# Side-chain replacements in a nanobody directed at the Vtc4 SPX domain

The target was the SPX domain of vacuolar transporter chaperone complex subunit 4 (Vtc4) from Saccharomyces cerevisiae. The site was largely helical, comprising a stretch of acidic and hydrophobic residues and a nonpolar patch near the end of the chain.

Target sequence: MKFGEHLSKSLIRQYSYYYISYDDLKTELEDNLSKNNGQWTQELETDFLESLEIELDKVYTFCKVKHSEVFRRVKEVQEQVQHTVRLLDSNNPPTQLDFEILEEELSDIIADVHDLAKFSRLNYTGFQKIIKKHDKKTGFILKPVFQV

Starting nanobody (VHH, 124 residues): EVQLVESGGGLVQPGGSLRLSCAASGFTKKIKVLSWVRQAPGKGLEWIGRIRYDGTANYNPSLESLVTISRDNSKNTLYLQMNSLRAEDTATYYCARGLLVIFGRLHVPQSHVWGQGTTVTVSS

A model of the two together, with the target as the first chain:
């Protein structure tokens, strides 16, 4: 299966706009090569790097925002758990429902962490594949820059 | 020939403000992304931020409250406004094209385009 097709079938729908635009980057490489008789110039390379940086920033910024959101939710649940535990020795102790609400929020956080990990892995693969295609088709070398 | 020329550096007192400029010339296509980076004496490169053609800017989180990047596309000019300057902000400041920030790390491909830099010294 081609990676562009795999991405389209595997993406998390609520994150869909933040995935690498793999087919757009692929089309940019192929069209500019075709228009320039298979020759890849310094100007075309710089233009492609700018497109790649836009996509990297999109993916990274979304991850950063989602990580910050998850961190905030973890801190809030931690505070709620501490408060709930302090009430155990009170005249109005927490009910089973109070604990179930906290457990549901933790479960939602864990699911979102899992989704973010899946998003990150798929996008990383997408960037590896477009960089490999770029290096193969253009003769310019980006792979060492990306290998960390 | 593609050129990026920084200006506006100089000596400034702690707590002061400074606005740097980067003039771009010799390009045949619009410039989608421009970046600011800096290098303190004896230190590595530090990415400050970047700005897209539409004016959307993103910053190094550690500098985000101290700097503002803008651009004037009619003049092909990039700006860096810096406030509340400290001695640790003493560096050579560069504008650049063709840089990559990959998962929070700055990478400088061989094909990057780089200005000659403008020096900012923060000292009393």
């Amino acid at each position: 299966m081609k990676f562009g097709e795999h991405l389209s079938k595997s993406l998390i729908r609520q994150y869909s706009y933040y995935y690498i635009s793999y087919d757009d980057l692929k089309t940019e490489l192929e069209d500019n090569l075709s228009k320039n008789n298979g020759q890849w110039t310094q100007e075309l390379e710089t233009d492609f790097l700018e497109s790649l940086e836009i996509e990297l920033d999109k993916v990274y910024t979304f991850c950063k925002v989602k990580h910050s959101e998850v961190f905030r939710r973890v801190k809030e649940v931690q505070e709620q758990v501490q408060h709930t535990v302090r009430l155990l020795d009170s005249n109005n102790p927490p009910t089973q429902l109070d604990f179930e609400i906290l457990e549901e929020e933790l479960s939602d956080i864990i699911a979102d962490v899992h989704d973010l990990a899946k998003f990150s892995r798929l996008n990383y693969t997408g960037f590896q594949k477009i960089i490999k295609k770029h290096d193969k088709k253009t003769g310019f070398i980006l792979k060492p820059v990306f290998q960390v | 020939e593609v050129q990026l020329v920084e200006s506006g550096g100089g000596l400034v007192q702690p707590g002061g403000s400074l606005r740097l400029s980067c003039a771009a010339s010799g390009f045949t296509k619009k410039i989608k992304v421009l970046s600011w980076v800096r290098q303190a004496p004896g230190k590595g490169l530090e990415w400050i931020g970047r700005i897209r053609y539409d004016g959307t800017a993103n910053y190094n989180p550690s500098l985000e409250s101290l700097v503002t990047i803008s651009r004037d596309n009619s003049k092909n000019t990039l700006y860096l406004q810096m406030n509340s300057l400290r001695a640790e902000d003493t560096a050579t400041y560069y504008c650049a094209r063709g840089l990559l920030v990959i998962f929070g790390r700055l990478h400088v491909p061989q094909s990057h385009v780089w200005g000659q830099g403008t020096t900012v010294t923060v000292s009393s």

All structures and binding outcomes were computed predictions, not measurements. Numbering is sequential along each chain and follows no antibody scheme. Each round made replacements in the best binder so far, called the parent.

## Round 1

Binder Val33 (CDR1) was changed to Leu, and Val101 (CDR3) to Ile. Val33 had rested against target Glu50 and Ile54, while Val101 grazed target Glu53. Placed in the parent, the pair left predicted binding about where it was and was not kept.

Leu33 met target Glu53 and formed a backbone hydrogen bond to Glu50, and Ile101 brushed target Leu56. Binder Arg97 gained a salt bridge while binder Lys32 lost its own, so the changes may have cancelled.

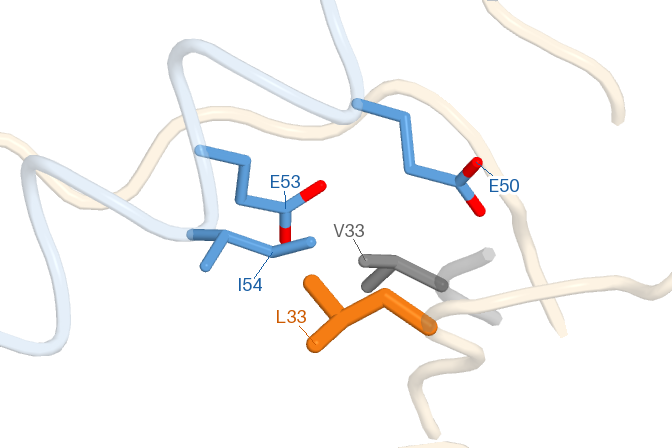
Val33 to Leu, with the old side chain gray, the new one orange, and target Glu50, Glu53 and Ile54 blue. Dashes in these pictures mark polar contacts in a single prediction; some don't hold up in repeat predictions, and the text doesn't count them.

## Round 2

Binder Asn58 (CDR2), in marginal contact with target Asp57, was changed to Leu. All told, the variant was predicted to bind more weakly and was dropped. It could not be placed reliably on the target. A nonpolar group may have suited the nearby carboxylate poorly, though so faint a contact explained little.

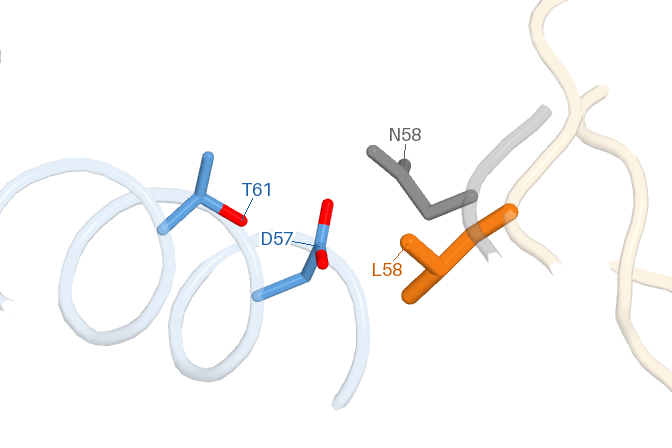
Asn58 to Leu, with target Asp57 and Thr61.

## Round 3

Binder Val33 to Asn was combined with Ser111 to Tyr (CDR3). Val33 had contacted target Glu50 and Ile54, and Ser111 had lain against target Glu45, its backbone hydrogen-bonded to Gln42. After these replacements, the binder was expected to hold on more loosely than the parent, which was retained.

No dependable binding geometry emerged. Lost hydrophobic contact at position 33 or crowding at 111 could have been responsible.

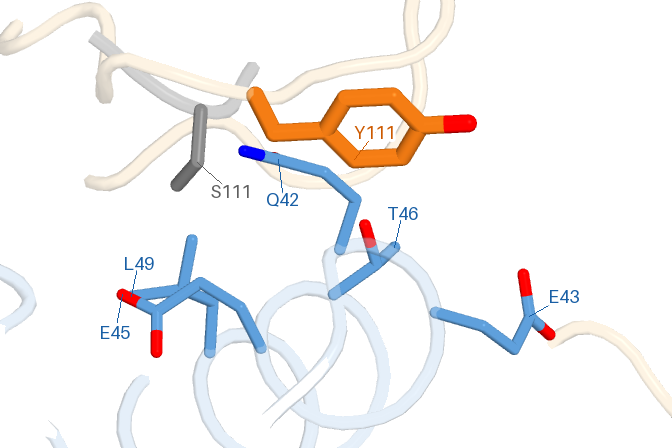
Ser111 to Tyr, with target Gln42, Glu45, Thr46 and Leu49.

## Round 4

Binder Val33, beside target Glu50 and Ile54, was changed to Leu alone. In the parent, this left modelled binding essentially unchanged and was not adopted. Leucine kept target Glu50 but exchanged Ile54 for Glu53, suggesting that the longer side chain merely relocated its contact.

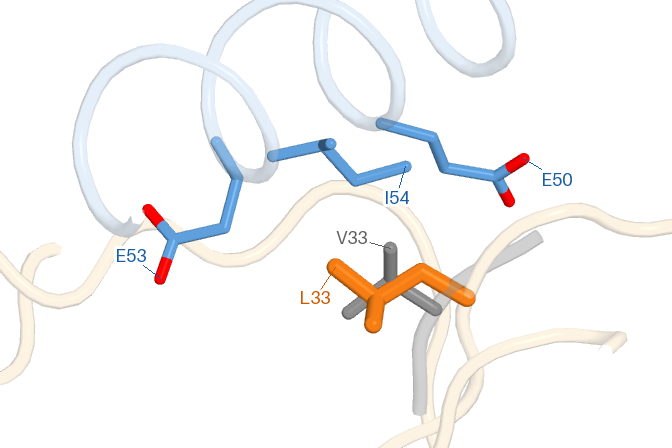
Val33 to Leu, with target Glu50, Glu53 and Ile54.

## Round 5

Binder Arg97 (CDR3) was changed to Lys. The arginine had leaned on target Thr46 and formed a salt bridge with Glu50. Overall, the variant was predicted to bind much as the parent did and was set aside.

Lys97 hydrogen-bonded to target Thr46 and paired with both Asp47 and Glu50, while binder Lys32 lost its salt bridges. Either cation apparently suited this acidic patch.

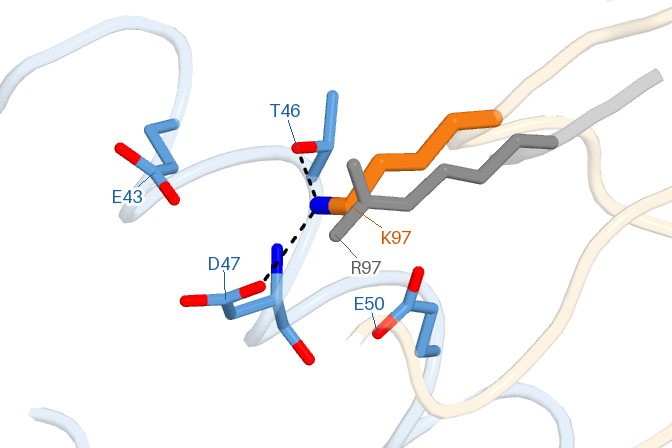
Arg97 to Lys, with target Glu43, Thr46, Asp47 and Glu50.

## Round 6

Binder Ile102 (CDR3), nestled among target Leu56, Val145 and Phe146, was changed to Gln. Afterward, the modelled binder probably held on more loosely than the parent, and the replacement was discarded.

The nanobody adopted a different pose, with Gln102 only skimming target Glu76, Val77 and Glu105. A polar amide was plausibly a poor match for the hydrophobic patch.

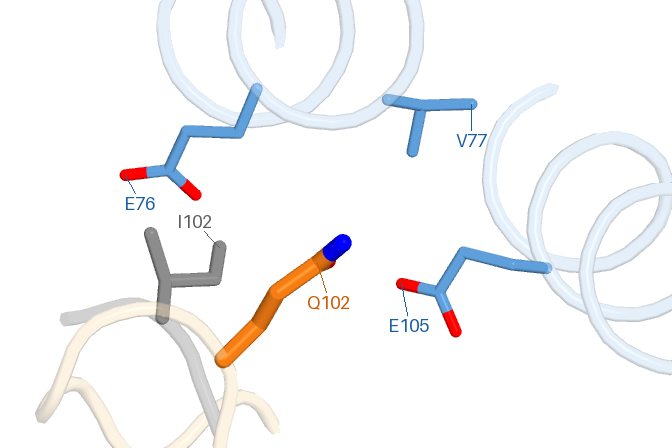
Ile102 to Gln, with the old binder laid onto the new pose beside target Glu76, Val77 and Glu105.

## Round 7

Binder Lys32 (CDR1) was changed to His. The lysine had formed salt bridges with target Glu28 and Asp47 and hydrogen bonds with Ser51 and, through its backbone, Glu50. Introduced into the parent, histidine shifted predicted binding unfavorably and was rejected.

Its contacts could not be established. Being shorter and mostly neutral, histidine probably lacked the reach and charge for this acidic surface.

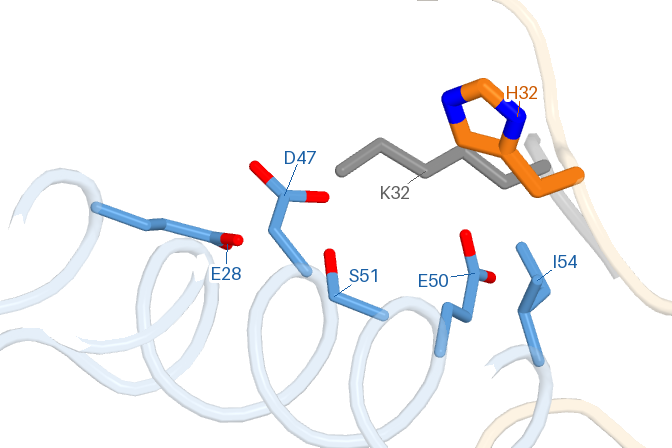
Lys32 to His, with target Glu28, Asp47, Glu50 and Ser51.

## Round 8

Binder Asn58 to Tyr was paired with His107 to Met (CDR3). Asn58 had grazed target Asp57, and His107 had rested on target Val145 and hydrogen-bonded to its backbone. On balance, the variant was computed to bind about equally well, and the parent stayed.

The pose shifted, with Tyr58 hydrogen-bonding to target Asp57 and Met107 lying against target Ile131, Leu142, Lys143 and Pro144. These gains may have been offset by the lost Val145 contact.

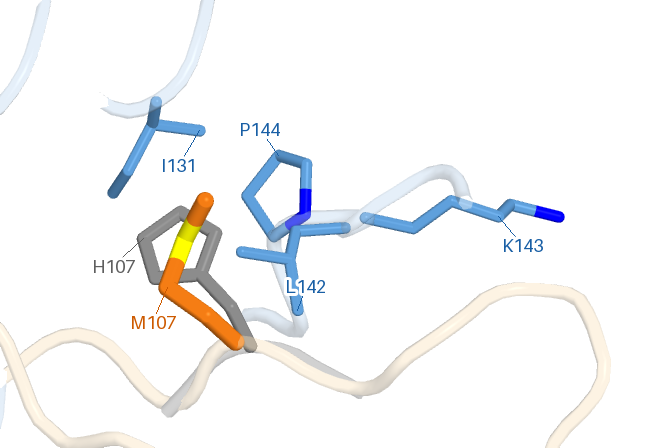
His107 to Met, with the old binder laid onto the new pose beside target Ile131, Leu142, Lys143 and Pro144.

## Round 9

Binder His107, the partner of target Val145, was changed to Ile. After this replacement, the predicted hold was looser than that of the parent, which was kept. No trustworthy pose was found. A branched aliphatic side chain may have fitted less well than a flat ring, and it could not supply the hydrogen bond.

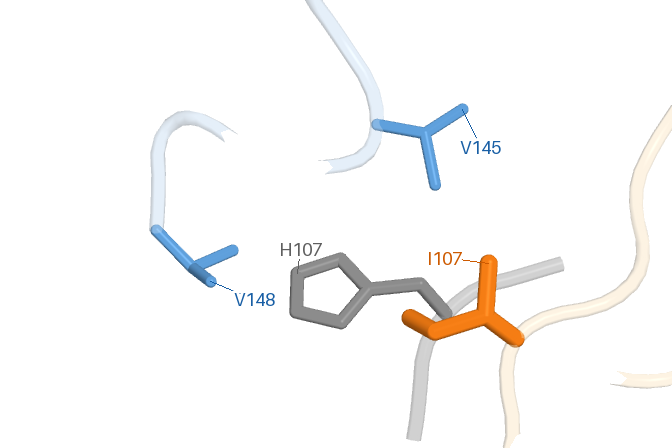
His107 to Ile, with target Val145 and Val148.

## Round 10

Binder Arg52 to Tyr (CDR2) accompanied His112 to Ala (CDR3). Arg52 had contacted target Ile54, hydrogen-bonded to its backbone and formed a salt bridge with Asp57, whereas His112 had no stable partner. Placed in the parent, the pair shifted predicted binding favorably and was carried forward.

Tyr52 lay across target Ile54 and Asp57, hydrogen-bonding to the latter, and Ala112 brushed target Leu49. Binder Lys32 traded its salt bridges for contact with target Ile54, and binder Arg97 paired with target Asp47. The phenol plausibly suited this mixed surface, but this round did not separate the two replacements.

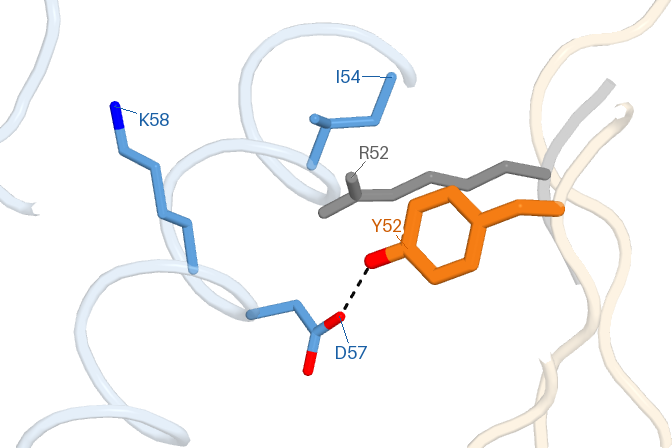
Arg52 to Tyr, with target Ile54, Asp57 and Lys58.

## Round 11

Binder Tyr52, lying on target Ile54 and Asp57, was returned to Arg while Ala112 remained. All told, the variant was predicted to bind more weakly, so tyrosine stayed.

Arginine restored the salt bridge to target Asp57, but binder Val33 lost target Glu50 and binder Lys32 lost target Ile54. This isolated a benefit of Tyr52, whose ring perhaps helped seat CDR1 against the helix.

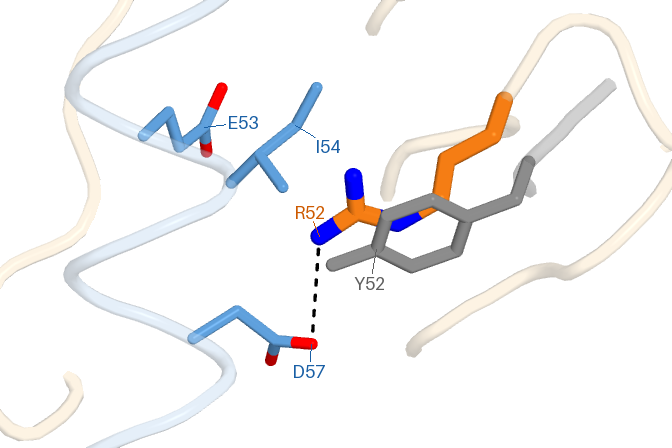
Tyr52 to Arg, with target Glu53, Ile54 and Asp57.

## Round 12

Binder Leu99 (CDR3), which scarcely reached target Glu53, was changed to Tyr. The binder was then expected to hold on about as tightly as the parent, and the replacement was not kept. Tyr99 was equally peripheral, which probably left its ring little to contribute.

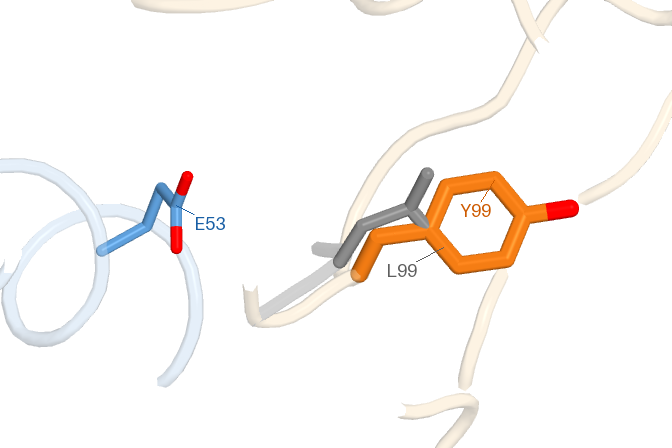
Leu99 to Tyr, with target Glu53.

## Round 13

Binder Ser111, hydrogen-bonded to target Gln42 and resting on Glu45, was changed to Ala. In the parent, this shifted computed binding favorably and was adopted.

Ala111 kept the contact with target Glu45 and gave up the hydrogen bond. No new contact explained the gain, although removing a hydroxyl may have lowered the cost of shedding water near the helix.

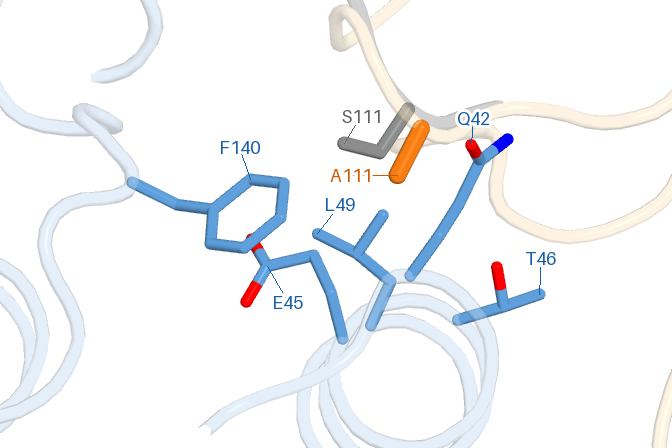
Ser111 to Ala, with target Gln42, Glu45, Thr46 and Leu49.

## Round 14

Binder Tyr52 to Ala was combined with Pro109 to Leu (CDR3). Tyr52 had engaged target Ile54 and Asp57, and Pro109 had sat against target Leu49 and Leu142. Altogether, the variant was predicted to bind far more weakly and was discarded.

The complex could not be modelled with confidence. Loss of the aromatic ring, loss of proline's restraint on the loop, or both might account for this.

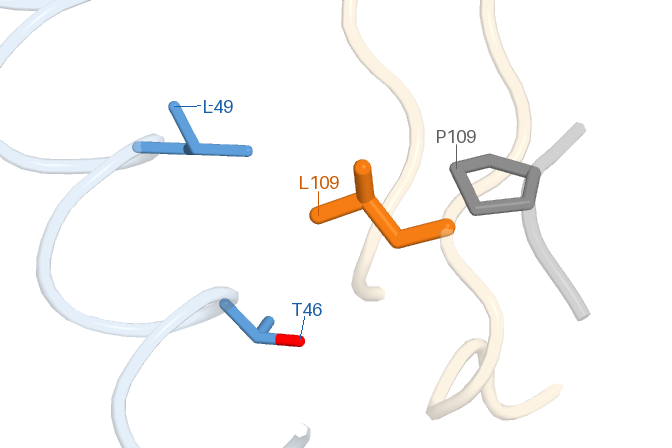
Pro109 to Leu, with the old binder laid onto the new pose beside target Thr46 and Leu49.

## Round 15

Binder His107 was changed to Phe, and Ala111 to Gly. They had contacted target Val145 and Glu45, respectively. After both replacements, the binder was predicted to hold on more tightly and became the parent.

Phe107 spanned target Val145 and Val148, and the Gly111 backbone hydrogen-bonded to target Gln42 and Thr46. Binder Ile102 also regained target Leu56. The nonpolar ring may have suited the valines, and glycine may have allowed a closer approach, but neither was tested alone.

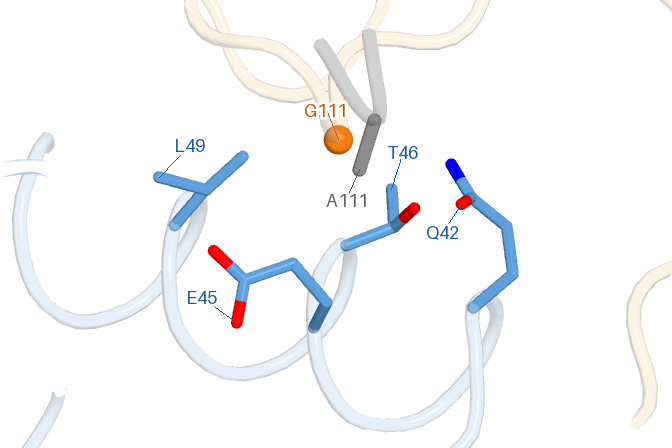
Ala111 to Gly, with target Gln42, Glu45, Thr46 and Leu49.

## Round 16

Binder Phe103 to Gly (CDR3) was paired with Phe107 to His. Phe103 had lain against target Tyr60, and Phe107 against target Val145 and Val148. Placed in the parent, the pair left predicted binding roughly unchanged and was not retained.

Gly103 hardly reached target Tyr60, but binder Ile102 now contacted it, and His107 recovered its hydrogen bond to the target Val145 backbone. Such compensation may explain why neither phenylalanine seemed essential.

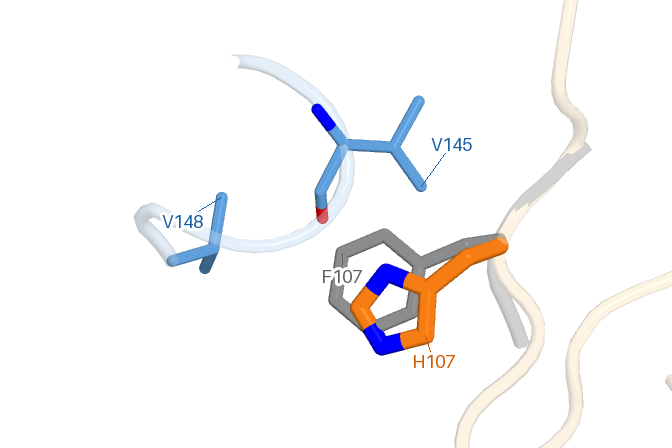
Phe107 to His, with target Val145 and Val148.

## Round 17

Binder Arg50 (CDR2) was changed to Tyr, and Leu99 to His. Arg50 had formed salt bridges with target Glu53 and Asp57, while Leu99 only skimmed Glu53. All told, the variant was predicted to bind far more weakly and was rejected.

No reliable pose remained. Removing the cation between two carboxylates was the likelier cause, although a contribution from His99 could not be excluded.

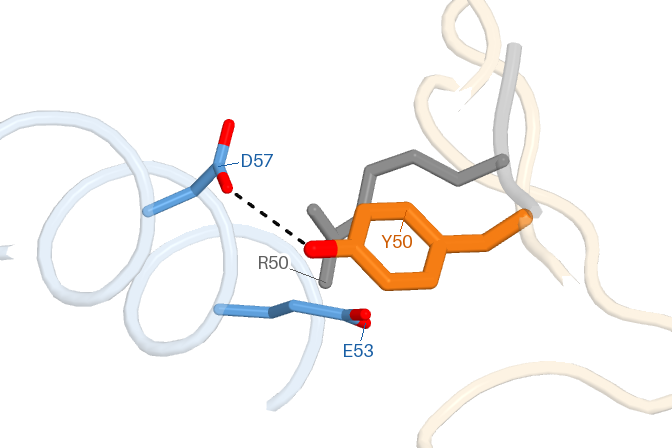
Arg50 to Tyr, with target Glu53 and Asp57.

## Round 18

Binder Val113 (CDR3), resting on target Thr46, was changed to Leu. After this replacement, the modelled hold was slightly tighter than the parent's, and leucine was kept. Leu113 only grazed target Thr46, and binder Thr28 lost its hydrogen bond to target Glu43, so the contacts did not explain the small gain.

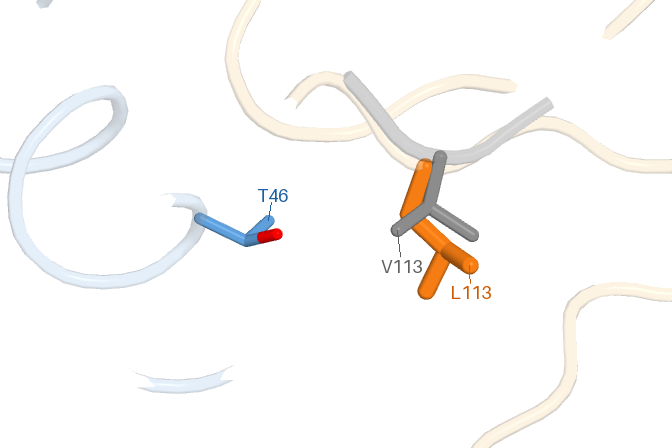
Val113 to Leu, with target Thr46.

## Final design and preferences of the target

The best design came from round 18 and differed from the start by carrying Tyr52, Phe107, Gly111, Ala112 and Leu113. It was predicted to bind far better than the starting nanobody, with moderate confidence in the modelled interface.

Final sequence: EVQLVESGGGLVQPGGSLRLSCAASGFTKKIKVLSWVRQAPGKGLEWIGRIYYDGTANYNPSLESLVTISRDNSKNTLYLQMNSLRAEDTATYYCARGLLVIFGRLFVPQGALWGQGTTVTVSS

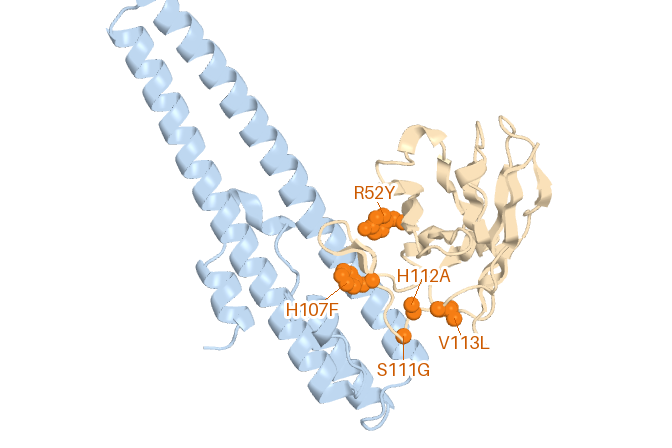
The final complex, with the target pale blue, the binder pale orange and the side chains that differ from the start as orange spheres.

The predictions favored cations facing the acidic helix: binder Lys32, Arg50 beside target Glu53 and Asp57, and Arg or Lys at 97 beside target Asp47 and Glu50. Binder position 52 was an exception, where a tyrosine covering target Ile54 and hydrogen-bonding to Asp57 outperformed arginine.

In CDR3, the favored designs kept nonpolar Ile102 against target Leu56 and Phe146, and Pro109 against target Leu49 and Leu142. They also had a flat ring, Phe or His, at binder position 107 and a minimal residue, Ala or Gly, at 111.

The predictions argued against binder His32, Leu58, Ile107 and probably Gln102. They also disfavored Asn33 with Tyr111 and, strongly, Ala52 with Leu109 and Tyr50 with His99, although these were examined only as pairs.